User: An arginine sits beside a tyrosine and a leucine on a helix of bacterial diphthine--ammonia ligase. What does a 94-residue minibinder need to fit the site around it?

Target: MITKVIFNWSSGKDSALALYKILQDPSIEITALLTSVSQQYQRISMHGVRTELLEAQAKSLGLPLHKMEIPEMPTMEMYEQIMQHTLQDFKEKGVTHSVFGDIFLEDLRQYRENKLAVMGFKGLFPLWKRDTKELIQEFLDLGFKTIVTCVNERHLDKSFVGRIIDAQFMADLPEGVDVCGENGEFHTFTFDGPLFSKPIEFEKGEIVYRKYERPKEKTSNTACDTDDTAFDYGFWYCDLLPVN

Starting binder: GLQALFKDLLEVLDSGDLTPQEAYDEMMDAYDDHKANNDVSQGEKDFMDALMNIFKKIVDDPDLTDDEAIDKLQRANNRFMNEYMAGSAMKPAN

Computed backbone of the complex, before any changes:
Amino acid sequence: MITKVIFNWSSGKDSALALYKILQDPSIEITALLTSVSQQYQRISMHGVRTELLEAQAKSLGLPLHKMEIPEMPTMEMYEQIMQHTLQDFKEKGVTHSVFGDIFLEDLRQYRENKLAVMGFKGLFPLWKRDTKELIQEFLDLGFKTIVTCVNERHLDKSFVGRIIDAQFMADLPEGVDVCGENGEFHTFTFDGPLFSKPIEFEKGEIVYRKYERPKEKTSNTACDTDDTAFDYGFWYCDLLPVN
Amino acid sequence: GLQALFKDLLEVLDSGDLTPQEAYDEMMDAYDDHKANNDVSQGEKDFMDALMNIFKKIVDDPDLTDDEAIDKLQRANNRFMNEYMAGSAMKPAN
Repeated sequence: MITKVIFNWSSGKDSALALYKILQDPSIEITALLTSVSQQYQRISMHGVRTELLEAQAKSLGLPLHKMEIPEMPTMEMYEQIMQHTLQDFKEKGVTHSVFGDIFLEDLRQYRENKLAVMGFKGLFPLWKRDTKELIQEFLDLGFKTIVTCVNERHLDKSFVGRIIDAQFMADLPEGVDVCGENGEFHTFTFDGPLFSKPIEFEKGEIVYRKYERPKEKTSNTACDTDDTAFDYGFWYCDLLPVN
Repeated sequence: GLQALFKDLLEVLDSGDLTPQEAYDEMMDAYDDHKANNDVSQGEKDFMDALMNIFKKIVDDPDLTDDEAIDKLQRANNRFMNEYMAGSAMKPAN
């Protein structure tokens, strides 16, 4: 029997390797790649990659892309409602499984599986519990090419953003940083490798610094100053520009 | 939202002078205080309860040294914080 799936696509290396592994199973049919994008900015949430490059990836992979348009500053309920609507539409097309590139953290997997089960979906985790050093080496050995688009300054300095992941990048990583960035240390954009009919073309743009910051929503009961929710750190981003 | 709570959890984990159990107890206290003083949606509660369950399993793991446990607590917190911040107010370049 053929299992119809949606594939949660981040544009990065974990998604690319997970997609490669899923496509080796002839019993699985990918109905669409699914990506959350900022409606206002037309960029992949948190990764900052422009939707034009996301669309170029999907075209080069030869797979349908469903962009989940997310309004600015969504509540968790709003995000969940958008996701439920999307999953219901795919369920009506016979989709039964959702694929994720997650590698570890058993209770995060359990949380996602519990949310999926409410809609009658099961999760698939092709990279689950794999050693991240083995995964990154397999990724490179397969011929994938990926660029670092975002680094968390708590873990990596500015010099790491905008680099291609290669042996030297791996050798330069500080102790304690996961080589796959699985703890959110960095994010990537994969632009070439097996599965791609042609490399994705882009130019490096500005490198900019951004902090996490959300507007305060507390009313009368706040005992703290208005800025007590701001983080003391941020992220370095390297913008990637489509070439057309 | 949960941003202030995550800031408080990071401060606990970054203190450097707590055992894993002490860190867990302080993080649970911070979560309980957050729930008492804020309107917490069911989605937010489910999300944070999942994280606290992960923290408890890490703290209760007899095979971890204190340093290993604190490292795992930090990694789990960072992963959940990043997941929560999806769709973040952070403005991309251009």

Model: The structures and outcomes here are all computed, and no experiment backs them. Each mutant is compared with the working design, meaning the best one so far.

User: Binder Ala50 rests on target Tyr111, and Glu83 forms a salt bridge with that arginine, Arg112. What does A50R+E83R do?

Model: It is expected to reduce affinity greatly, so the start remains the working design. No reliable bound arrangement emerges. Repulsion between the new Arg83 and target Arg112 is plausible, though bulk at position 50 could also matter.

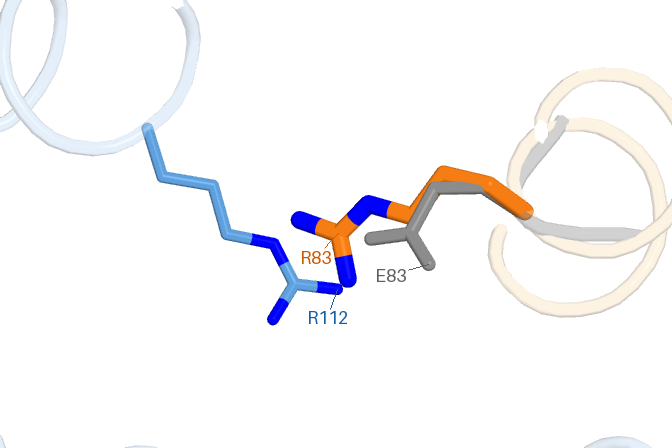
E83R near target Arg112, with the mutant laid onto the earlier design's pose, the old side chain in gray, the new in orange and the target in blue. Only one of the repeated predictions is pictured each time, with dashes for its possible hydrogen bonds; the text goes by what most predictions agree on, which may be fewer bonds.

User: What about I54Q? Binder Ile54 lies against target Asp107.

Model: This replacement is expected to enhance affinity greatly and joins the working design. Gln54 contacts target Leu105 and Asp107 and hydrogen-bonds to the backbone of Glu106 and Asp107. Its amide probably satisfies backbone groups at the start of the target helix, which isoleucine's side chain cannot do.

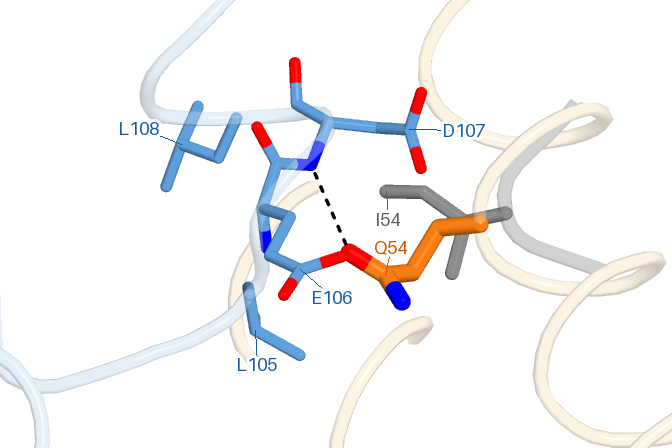
I54Q with target Leu105, Glu106, Asp107 and Leu108.

User: Binder Ala4 only grazes target Thr229. How does A4G fare?

Model: Predicted affinity is essentially unchanged, and Ala4 stays. Glycine makes the same faint contact, suggesting that the methyl group adds little.

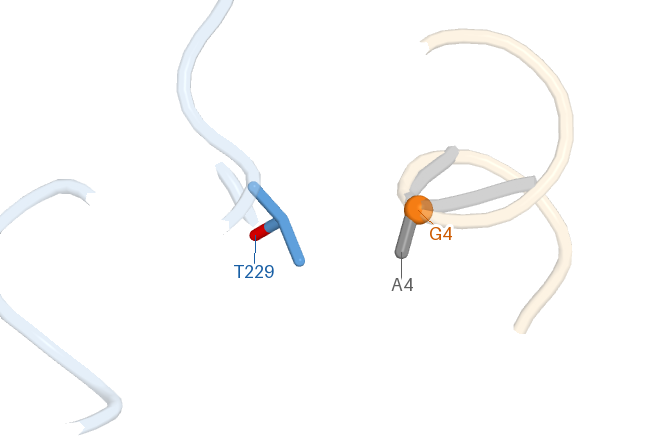
A4G beside target Thr229.

User: And F6G+G87S? Binder Phe6 brushes target Phe231, while Gly87 skims target Thr75 and Tyr79.

Model: The pair is expected to reduce affinity and is dropped. Ser87 settles against target Tyr79, but Gly6 has no lasting contact. Glycine may destabilize the binder's first helix, although the two effects cannot be separated.

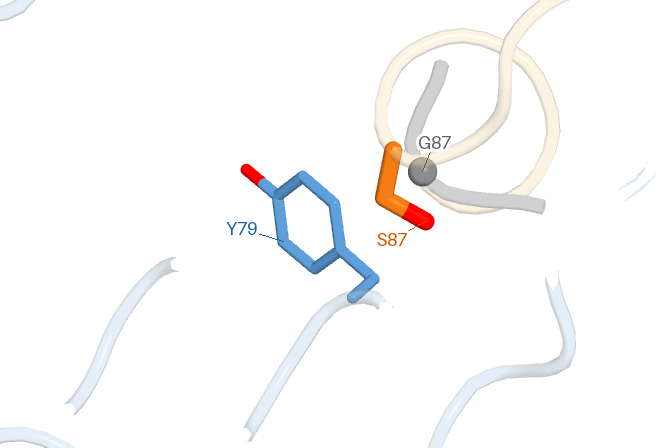
G87S beside target Tyr79.

User: In G43A+R75K, binder Gly43 hardly reaches target Met76, Glu77, Glu80 and Lys115, and Arg75 leans on target Asn183. What follows?

Model: Together they are expected to enhance affinity, and both are carried forward. Ala43 packs against target Met76 and Glu77. Lys75 keeps the Asn183 contact and adds a hydrogen bond to the backbone of target Gly176. Alanine may fill a small gap and steady its helix, but either replacement could be responsible.

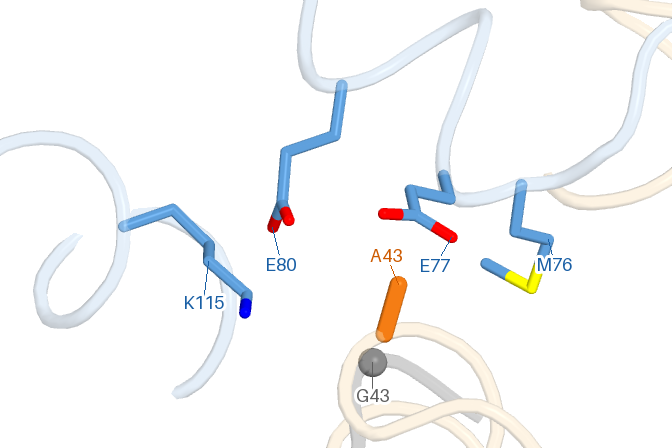
G43A with target Met76, Glu77, Glu80 and Lys115.

User: K75T+K91W replaces that new lysine along with binder Lys91, which lightly touches target Tyr41, Arg210 and Glu213. What is the result?

Model: Affinity is expected to stay about level, so neither is kept. Thr75 meets target Phe104 and hydrogen-bonds to Asn183, while Trp91 lies on target Arg43. These contacts may simply offset losses such as the bond to Gly176.

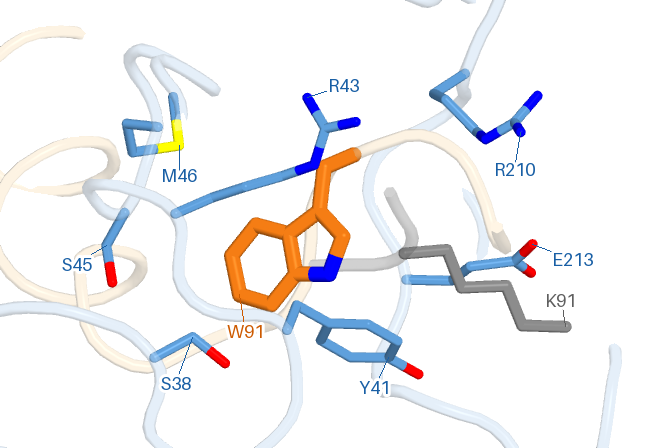
K91W among target Tyr41, Arg43, Arg210 and Glu213.

User: What of E83S+A93N? Binder Glu83 pairs with target Arg112, and the backbone of Ala93 hydrogen-bonds to target Arg43.

Model: Reduced affinity is expected, and the mutant is set aside. Ser83 hydrogen-bonds to Arg112, and Asn93 rests on target Arg210. A neutral hydroxyl is probably a poor substitute for a carboxylate facing arginine, though position 93 may contribute.

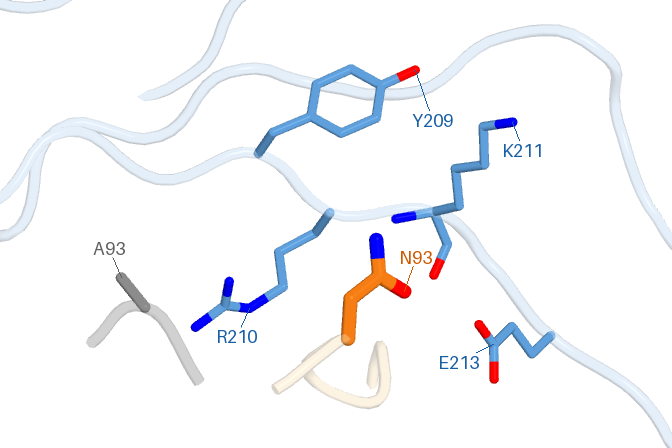
A93N near target Tyr209, Arg210 and Lys211, with the old binder laid onto the new pose.

User: Binder Leu10 sits on target Phe231. What happens with L10A+E83K, which also replaces the partner of Arg112?

Model: This is expected to reduce affinity sharply and is not adopted. Ala10 loses steady contact, and Lys83 touches target Leu108 while bringing a positive charge near Arg112. Every mutant so far that removes Glu83 fares worse, which points to the salt bridge, but each carries a second replacement.

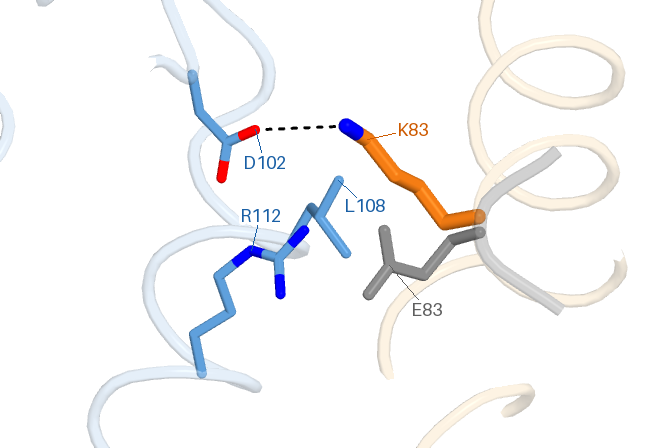
E83K with target Asp102, Leu108 and Arg112.

User: Binder Gln3 hydrogen-bonds to target Tyr212 and the backbone of Arg214. How does Q3M compare?

Model: No real change in affinity is predicted, so Gln3 remains. Met3 lies against target Tyr212 and Phe231, apparently exchanging hydrogen bonds for nonpolar contact of similar worth.

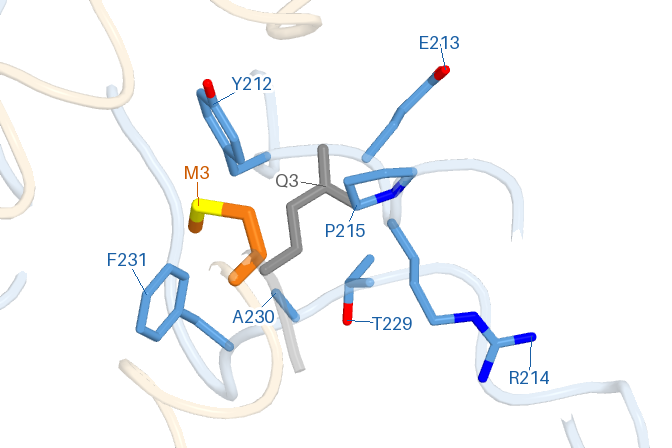
Q3M near target Tyr212, Arg214 and Phe231.

User: And F6N+Q54R? Binder Phe6 now rests on target Phe231, and Gln54 bonds to the backbone of target Glu106 and Asp107.

Model: The combination is expected to reduce affinity, leaving the working design as it is. Asn6 still touches Phe231. Arg54 contacts Asp107 but lacks the backbone bonds and forms no salt bridge, despite the opposite charge. Losing those bonds is a likely cause, although F6N may share the cost.

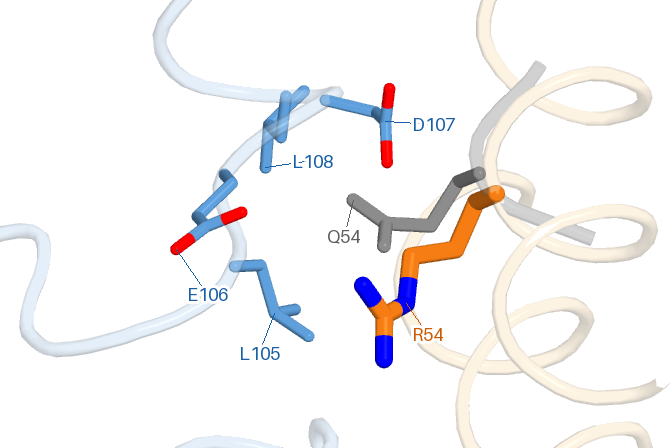
Q54R with target Leu105, Glu106, Asp107 and Leu108.

User: Binder Gln74 has no stable partner on the target, and Ala89 touches target Glu72. What does Q74D+A89I give?

Model: Expected affinity is much the same, and neither is retained. Asp74 forms a salt bridge with target Arg154, and Ile89 meets target Ser38 and Tyr41. The contacts do not explain why these additions bring no gain.

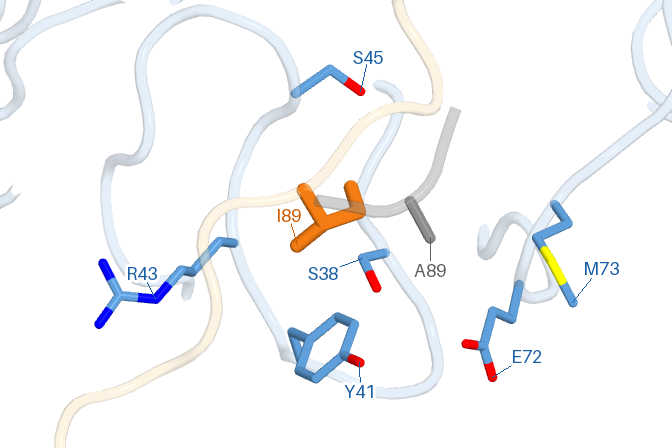
A89I among target Ser38, Tyr41 and Glu72.

User: Binder Lys7 lies along target Thr229 and Ala230, bonding to the backbone of Asp228 and Ala230. What about K7I?

Model: It is predicted to leave affinity about where it is, and is not taken up. Ile7 instead contacts target Glu213, Arg214 and Phe231, while binder Asp8 and Glu11 form salt bridges with Arg214. The gains may just balance the lost hydrogen bonds.

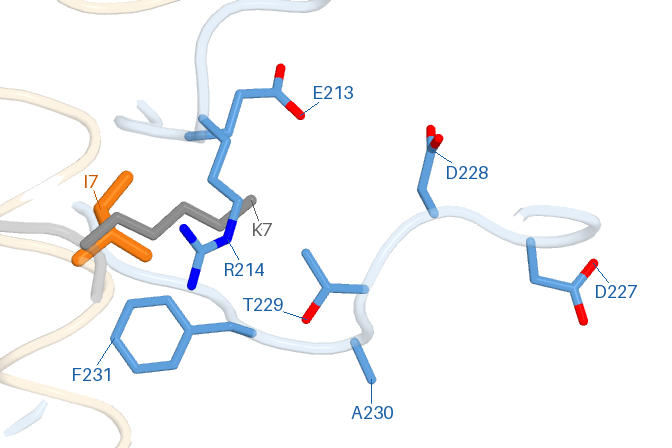
K7I with target Glu213, Arg214, Asp228, Ala230 and Phe231.

User: How about S88Y, where binder Ser88 touches target Tyr212?

Model: Modelled affinity holds steady, so the working design is unchanged. Tyr88 reaches target Met73 and hydrogen-bonds to the backbone of Pro74, seemingly trading one loop contact for another.

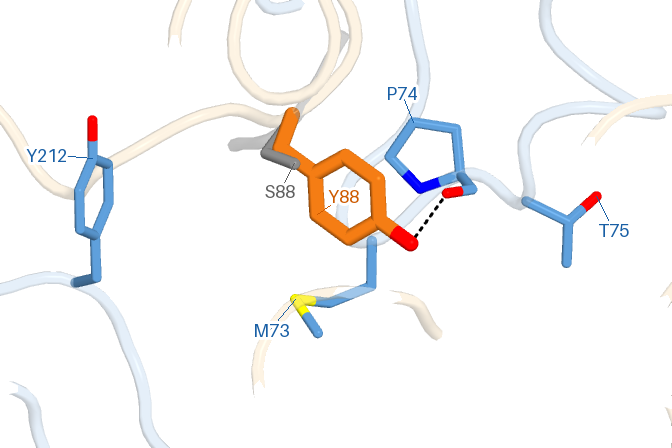
S88Y near target Met73, Pro74 and Tyr212.

User: Binder Glu44 lies against target Met76. What does E44I do?

Model: A large reduction in affinity is expected, and Glu44 stays. Ile44 still touches Met76, so the contacts leave this unexplained. The lost charge, or a branched side chain that suits the helix less well, might be involved.

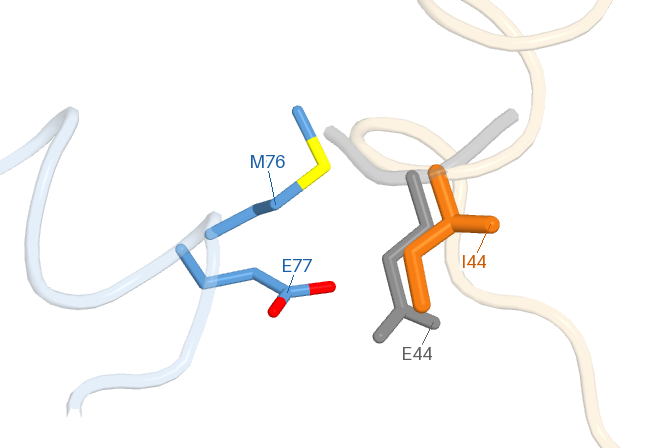
E44I beside target Met76 and Glu77.

User: And K7L+S88G? Binder Lys7 bonds to the backbone of target Asp228 and Ala230, and Ser88 rests on target Tyr212.

Model: This mutant is expected to enhance affinity and becomes the working design. Leu7 nestles against target Glu213, Arg214, Phe231 and Tyr233, and its backbone hydrogen-bonds to Arg214. Gly88 only skims target Ser45, Met73 and Pro74. Binder Asp8 and Glu11 again pair with Arg214, but they also do so in K7I without net benefit. Leucine's fit against Tyr233 or glycine's flexibility in the loop may make the difference, and neither is tested alone.

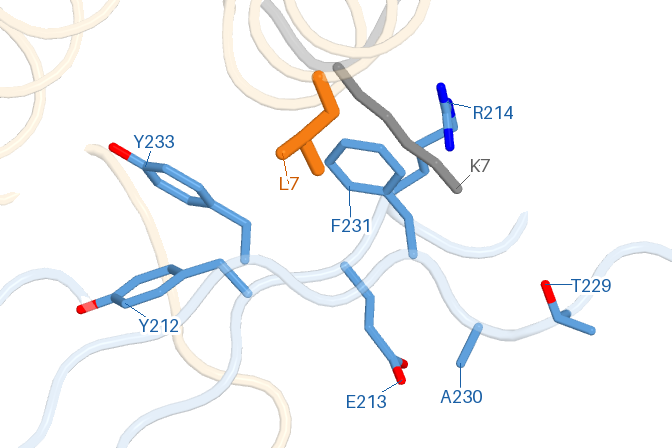
K7L with target Glu213, Arg214, Phe231 and Tyr233.

User: Which design is best overall?

Model: The one carrying K7L+G43A+I54Q+R75K+S88G, a set expected to enhance affinity greatly over the start.

Its sequence: GLQALFLDLLEVLDSGDLTPQEAYDEMMDAYDDHKANNDVSQAEKDFMDALMNQFKKIVDDPDLTDDEAIDKLQKANNRFMNEYMAGGAMKPAN

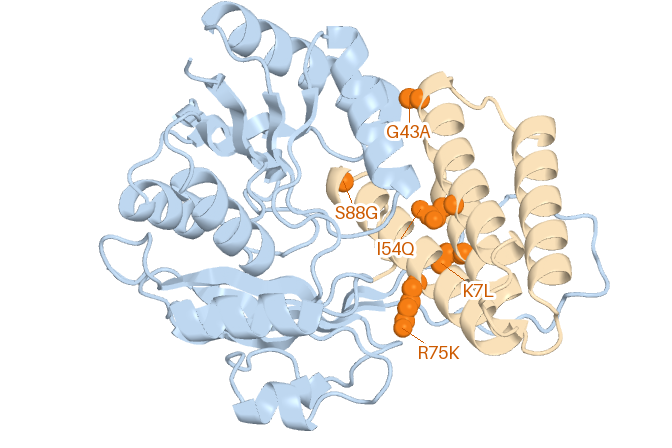
The whole final complex, with the target in pale blue, the binder in pale orange and the side chains that differ from the start as orange spheres.

User: What does this target want from a binder?

Model: The predictions most clearly favor glutamine at binder position 54, bonding to the backbone of target Glu106 and Asp107, and glutamate over isoleucine at 44, beside target Met76. Single replacements support both. Paired replacements suggest an acidic residue at 83 facing target Arg112, alanine at 43 together with lysine at 75, and leucine at 7 against target Phe231 and Tyr233 together with glycine at 88.

The modelled interface also uses nonpolar residues that no mutant tests: binder Phe47 on target Met76 and Tyr111, binder Phe80 on target Leu105 and Leu108, and binder Met85 on target Met46, Tyr212 and Phe235.

The predictions disfavor isoleucine at 44 and, less separably, a positive charge or serine at 83, arginine at 54, and the loss of large nonpolar side chains at 6 and 10. Extra bulk at loop positions 88, 89 and 91 brings no predicted gain in these mutants, even when it makes new contacts.